A minibinder against guanylate kinase from Trichodesmium erythraeum

The starting design was a 70-residue, three-helix binder that rested mainly on its middle helix, with the outer helices adding contacts on either side of the kinase site. Structures and effects on binding all came from prediction, so they are plausible estimates rather than measurements.

Target sequence: MQTGKLIVLTGPSGVGKGTLLSCLLHRHPGLAFSVSVTTRSPRPGEVEGKSYFFVDHDQFREMIESEELLEWAEYAGNFYGTPRVPVIENIEQGRSMILEIELQGARQIQRTFPDALRIFILPPSMAELEERLWGRGQDSEEAITKRLQRATEELEAATEFDIQLVNDSIEDTLQNLDKILFHFRE

Starting binder sequence: MPPDYEALLEEIRETIRLMAEGKATMAILDRFVQDYVEDNGLEFTDEEFDEFEALASQMFIEFQEEIERQ

The predicted pose of the binder on its target:
Amino acid sequence: MQTGKLIVLTGPSGVGKGTLLSCLLHRHPGLAFSVSVTTRSPRPGEVEGKSYFFVDHDQFREMIESEELLEWAEYAGNFYGTPRVPVIENIEQGRSMILEIELQGARQIQRTFPDALRIFILPPSMAELEERLWGRGQDSEEAITKRLQRATEELEAATEFDIQLVNDSIEDTLQNLDKILFHFRE
Amino acid sequence: MPPDYEALLEEIRETIRLMAEGKATMAILDRFVQDYVEDNGLEFTDEEFDEFEALASQMFIEFQEEIERQ
Repeated sequence: MQTGKLIVLTGPSGVGKGTLLSCLLHRHPGLAFSVSVTTRSPRPGEVEGKSYFFVDHDQFREMIESEELLEWAEYAGNFYGTPRVPVIENIEQGRSMILEIELQGARQIQRTFPDALRIFILPPSMAELEERLWGRGQDSEEAITKRLQRATEELEAATEFDIQLVNDSIEDTLQNLDKILFHFRE
Repeated sequence: MPPDYEALLEEIRETIRLMAEGKATMAILDRFVQDYVEDNGLEFTDEEFDEFEALASQMFIEFQEEIERQ
């Protein structure tokens, strides 16, 4: 029985990662997912160990120090991370997994899980990315300029990844991702 | 404040259902909602985003419960 593959999907804001992921879930219902660890408080209806593993900041720090996380990042004042053991268990049982994570986390994966396949999603051009970021309303020029600077820096990191995929036609991008995912299935 | 969370939720309702059917985790849903907001250029305040994300979470949980009853 062949082991599964950990697949990491990263790309700049505005590139269409969310749409791609939602379509991939629809096309590949057998993919496994990691329950993440977070410091945010549970919302009504969330279940410990099923929705997230909810921990406080001291517990999260201990998990970092004990190398219990494959990657972690901060978002909106809270920390989120991917626990190592469940990922290893799924991969060893032959189940492939996708992580959609920020560049910071994807760089951590290079060290903590070097066999992962890291995929960087690119816009067709910087002009099209800029158009998407300006396309809604009245954000200040300063806010959009900062987003573009961050996106430019992230695009410079694309060469660190195993595969770069341009998301111009969503269907063509999905077909390429299907081929990648099919390659790691038996 | 964005005028129409209900319309936005309806746009993504079927995707949320498919995520629940596919046994996605809450982290996958949260990231999808974040990407949806960014990819469609929606400019929410932090409070508006928290409210929208909580409503999406409620919809996801309701689908999970519906599926478990089958």

The first variant put serine in place of the binder's Gly22, valine in place of Thr25 and leucine in place of Phe32. Gly22 had grazed the target's Phe33, Thr25 had lain against its Phe33 and Val35 while hydrogen-bonding to its Ser34 backbone, and Phe32 had covered its Gly18. With these edits, predicted association deteriorated sharply. No reliable pose emerged, leaving the cause unresolved.

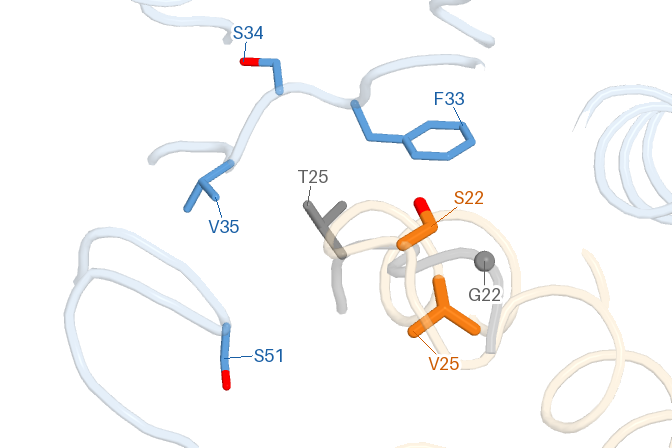
Valine at 25 and serine at 22, overlaid on the earlier pose near target Phe33, Ser34 and Val35, with old side chains gray, new ones orange and target residues blue. Each close-up shows one of several predicted models, with close polar atoms joined by dashes; only those that persist from model to model count as bonds in the text.

Valine in place of Thr25 returned, with tyrosine in place of Asp35 and leucine in place of Glu38. These middle-helix acids had sat near the target's Glu100 and Ser13, respectively. Predicted affinity worsened greatly. The binder found no dependable placement, despite shedding a like-charge pairing.

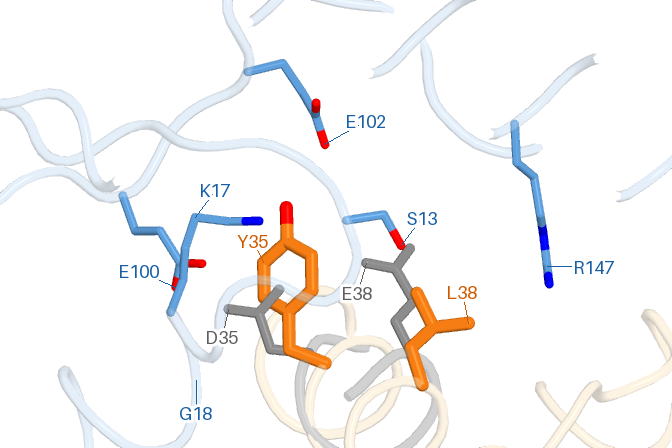
Tyrosine at 35 and leucine at 38, overlaid on the earlier pose near target Ser13, Lys17 and Glu100.

In the third helix, glutamate went in place of Ser57, which had hydrogen-bonded to the target's Arg43. The modelled bond with the target was far weaker than in the best design so far. No pose was trustworthy; the longer, charged side chain may have crowded the site or repelled the target's Glu46.

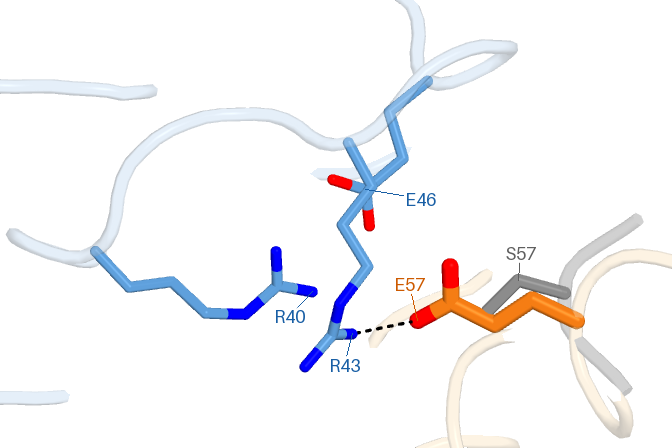
Glutamate at 57 near target Arg40, Arg43 and Glu46.

Next came valine in place of Ala27, glutamine in place of Gly41 and tyrosine in place of Leu42. Ala27 had nestled against the target's Tyr52; in the loop, Gly41 had brushed its Arg136 and Leu42 had lacked a steady partner. These edits made the predicted interaction much weaker. The pose became uncertain, perhaps because branched valine needed too much room.

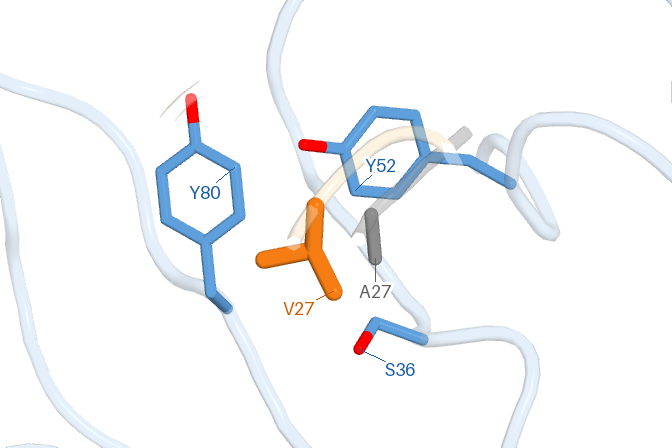
Valine at 27 near target Ser36, Tyr52 and Tyr80.

Another variant placed isoleucine in place of Thr25, tyrosine in place of Arg31 and tryptophan in place of Glu43. Arg31 had hydrogen-bonded to the target's Glu100 backbone and touched its Ile101, while Glu43 had abutted its Asp139. Predicted association deteriorated. Isoleucine kept threonine's packing, tyrosine touched only target Glu100, and tryptophan skimmed target Asp139. Losing the hydrogen bonds from binder positions 25 and 31 probably contributed.

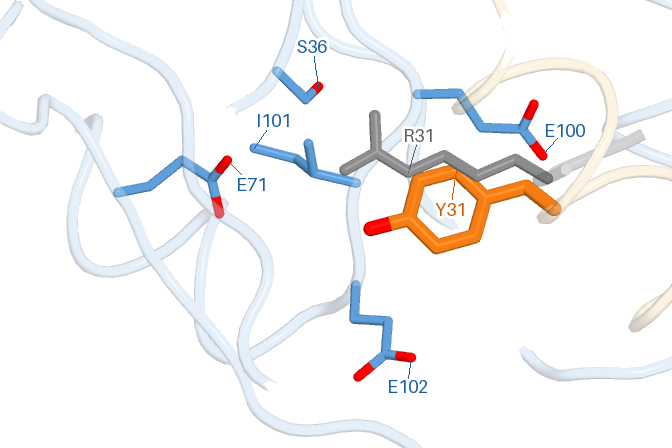
Tyrosine at 31 near target Glu71, Glu100 and Ile101.

Histidine in place of Arg31 was then combined with valine in place of Asp35, both formerly beside the target's Glu100, and tyrosine in place of Phe49, which had leaned on its Tyr75. Computed affinity fell steeply. No convincing pose remained; histidine may have lacked the reach and charge for this acidic patch.

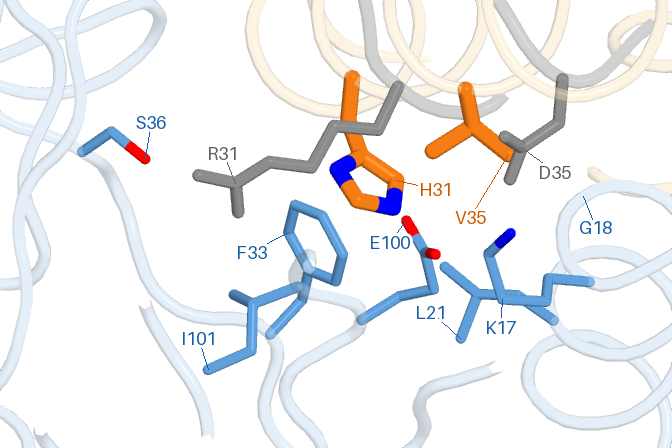
Histidine at 31 and valine at 35 near target Lys17, Glu100 and Ile101.

The next edits were glutamine in place of Lys23, proline in place of Asp39 and aspartate in place of Ser57. The originals had, respectively, grazed the target's Phe33, skirted its Gly14 to Gly16 loop and bonded to its Arg43. The predicted bond was far weaker, with no settled pose. Proline could have distorted the middle helix, and position 57 had again become acidic.

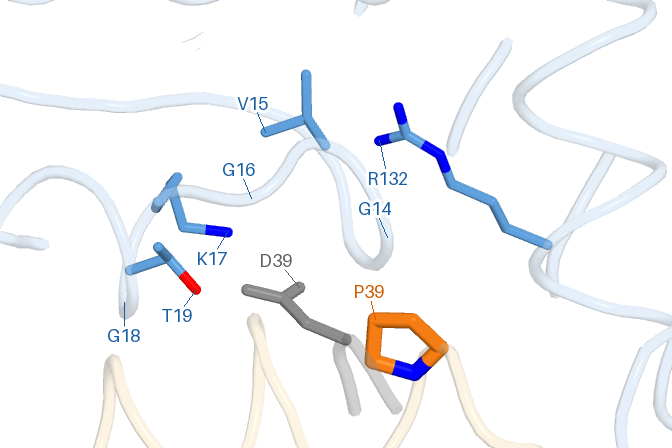
Proline at 39, overlaid on the earlier pose beside target Gly14, Val15 and Gly16.

Valine was tried alone in place of Ile28, a middle-helix residue resting on the target's Leu21 and Phe33. Relative to the best design so far, this made the predicted interaction stronger, and the edit was kept. Valine retained both partners, while the binder's Leu18 gained a backbone hydrogen bond to target His26 and its Glu21 settled against the same histidine. Removing one carbon apparently let the first helix sit closer.

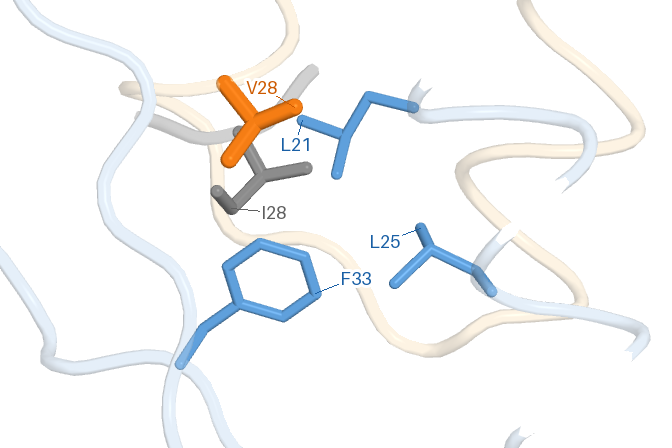
Valine at 28 beside target Leu21, Leu25 and Phe33.

On that background came lysine in place of Met26, serine in place of Asp30 and glutamate in place of Asn40. Met26 had contacted the target's Glu46, Ser51 and Tyr52; Asp30 had bonded to its Arg40, Arg43 and Tyr52; and Asn40 had hydrogen-bonded to its Arg136. Modelled association deteriorated severely. No pose was credible, possibly because several supports were disturbed together.

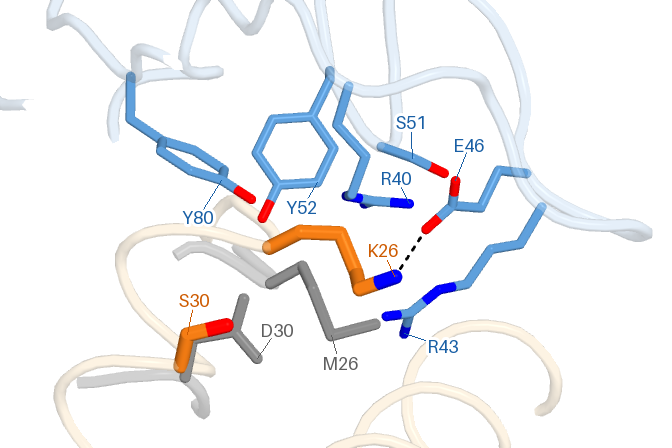
Lysine at 26 and serine at 30 near target Arg40, Arg43 and Tyr52.

Serine in place of Ala24, histidine in place of Phe32 and glutamine in place of Glu53 altered residues that had met the target's Phe33, Gly18 and Arg43, respectively. Predicted affinity worsened markedly. The binder shifted: serine made only glancing contacts, histidine had no steady partner, and glutamine touched target Arg43 without glutamate's salt bridge. The first helix also lost several contacts, suggesting that the nonpolar packing and charge pair had helped hold it in register.

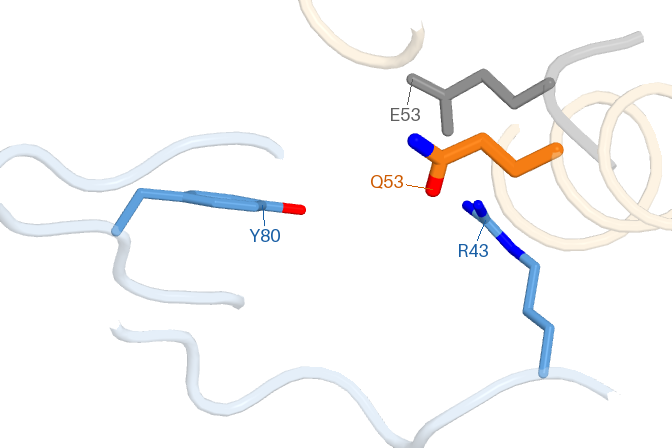
Glutamine at 53 near target Arg43 and Tyr80.

Phenylalanine was then put in place of Gln34, which had lain against the target's Tyr75. In this variant, the computed bond was far weaker than in the best design so far. No reliable pose was found, and the contacts did not explain why.

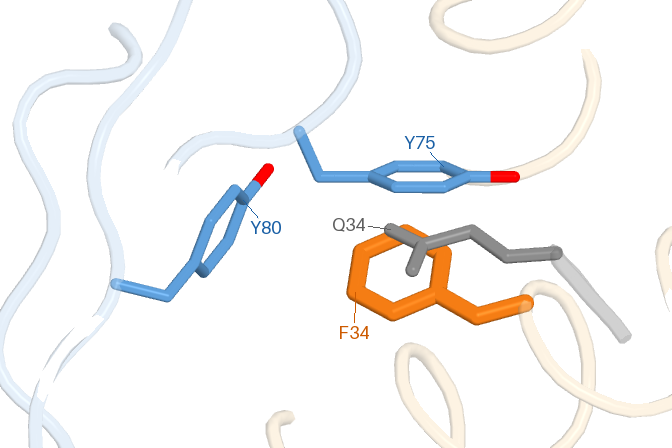
Phenylalanine at 34 near target Tyr75 and Tyr80.

Tyrosine went in place of Leu8, tyrosine in place of Met19 and glycine in place of Ala27. Leu8 had lacked steady contact, Met19 had touched the target's Gly18 and Ser22, and Ala27 its Tyr52. The edits made the predicted interaction stronger, and all were carried forward. The binder's Tyr19 spread across target Leu21, Ser22 and Leu25 and hydrogen-bonded to the target's Gly18 backbone, while Tyr8 and Gly27 made only light contacts. That pairing of ring and hydroxyl was a plausible, though not isolated, source of the gain.

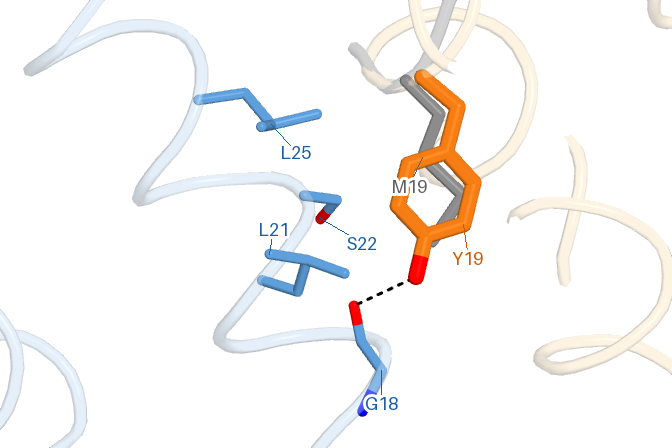
Tyrosine at 19 beside target Gly18, Leu21, Ser22 and Leu25.

Phenylalanine in place of that Tyr19 came with aspartate in place of Ala24, a neighbour of the target's Phe33, and aspartate in place of Glu43, which had brushed its Ala143. Predicted association deteriorated sharply. Phenylalanine retained only target Ser22, Asp24 had no stable contact, and Asp43 pressed on target Ala143. The missing hydroxyl and a charge beside an aromatic patch could both have mattered.

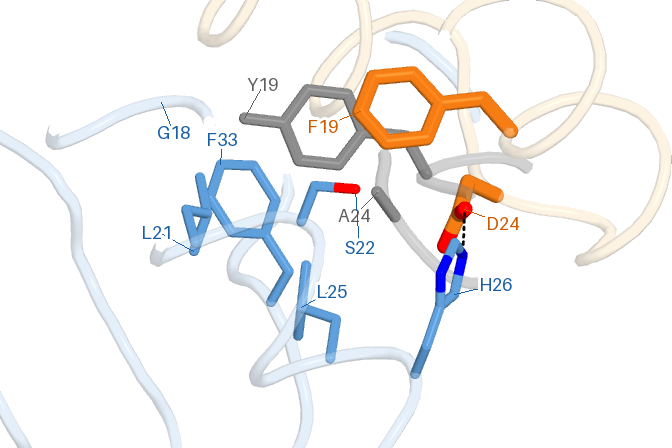
Phenylalanine at 19 and aspartate at 24 near target Gly18, Ser22 and Phe33.

The following variant had threonine in place of Leu18, methionine in place of Asp30 and phenylalanine in place of Gln34. Leu18 had contacted the target's Ser22 and His26, Asp30 its Arg40 and Tyr52, and Gln34 its Tyr75. Predicted affinity improved, making this the best design so far. Threonine kept only target Ser22, methionine lay against target Tyr75 and Tyr80, and phenylalanine against target Tyr75 and Glu102. Since phenylalanine alone had fared badly earlier, it probably depended on its surroundings, perhaps sharing the tyrosine surface with methionine.

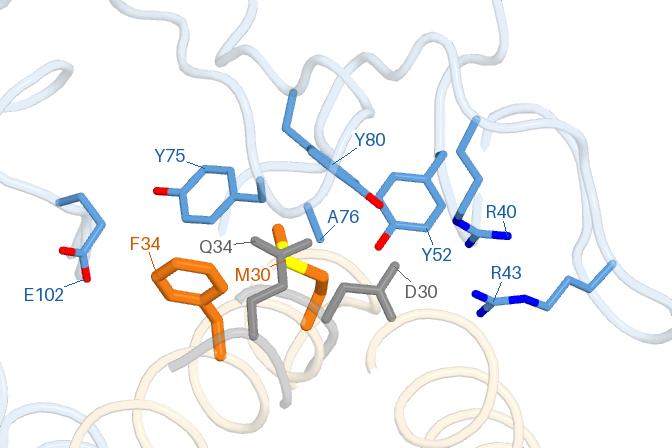
Methionine at 30 and phenylalanine at 34 near target Tyr75, Tyr80 and Glu102.

Then came isoleucine in place of Tyr19, methionine in place of Lys23 and glutamate in place of Arg31. Tyr19 had bonded to the target's Gly18, Lys23 had grazed its Phe33, and Arg31 now bonded to its Ser36 and Glu71. The modelled bond was weaker than in the best design so far. Isoleucine reached only target Leu25, and methionine changed little. Glutamate hydrogen-bonded to target Tyr75 but faced target Glu100 and Glu102, probably trading attraction for repulsion.

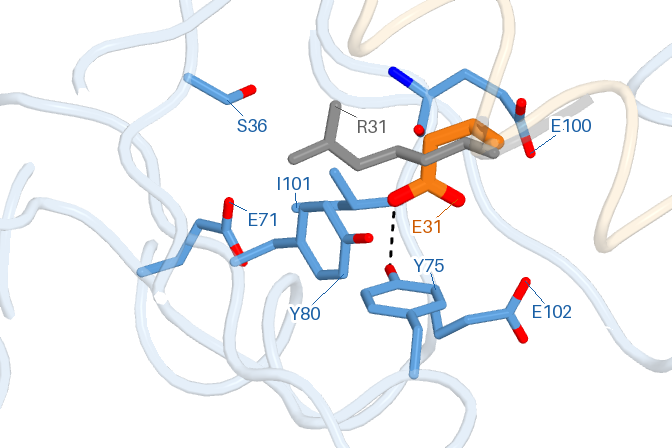
Glutamate at 31 near target Glu71, Tyr75, Glu100 and Glu102.

Glutamine in place of Gly22 joined methionine in place of Asp50 and threonine in place of Ile61. Gly22 had skimmed the target's Leu25 and Phe33, Asp50 had formed a salt bridge with its Arg43, and Ile61 had touched its Gly45. The predicted interaction was neither stronger nor weaker, and the edits were not kept. Glutamine met target Leu25, methionine exchanged the salt bridge for packing on target Arg40 and Ala76, and threonine lost contact. Gains and losses apparently balanced.

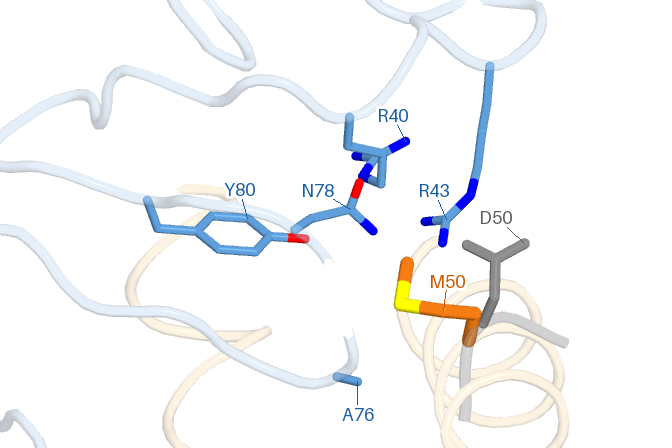
Methionine at 50 near target Arg40, Arg43 and Ala76.

The best design overall carried Tyr8, Thr18, Tyr19, Gly27, Val28, Met30 and Phe34. It had a confidently modelled interface and was predicted to bind far better than the start.

Final binder sequence: MPPDYEAYLEEIRETIRTYAEGKATMGVLMRFVFDYVEDNGLEFTDEEFDEFEALASQMFIEFQEEIERQ

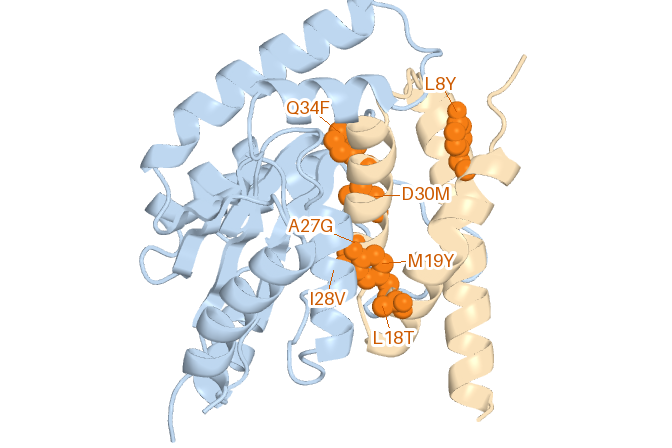
The final complex, with the target pale blue, the binder pale orange and side chains that differ from the start as orange spheres.

The predictions favored an interface carried by the middle helix: compact valine at binder position 28 against target Phe33, phenylalanine at 32 over target Gly18, and methionine at 30 together with phenylalanine at 34 against target Tyr75. They also favored polar anchors: tyrosine at 19 and threonine at 25 for the target's backbone, arginine at 31 for its acidic patch, and glutamate at 53 for its Arg43. Apart from valine at 28, these preferences rested on grouped edits. The changes to avoid appeared to be acids at binder positions 24, 31 and 57, bulk at 27, proline in the middle helix, and phenylalanine at 34 without its accompanying edits.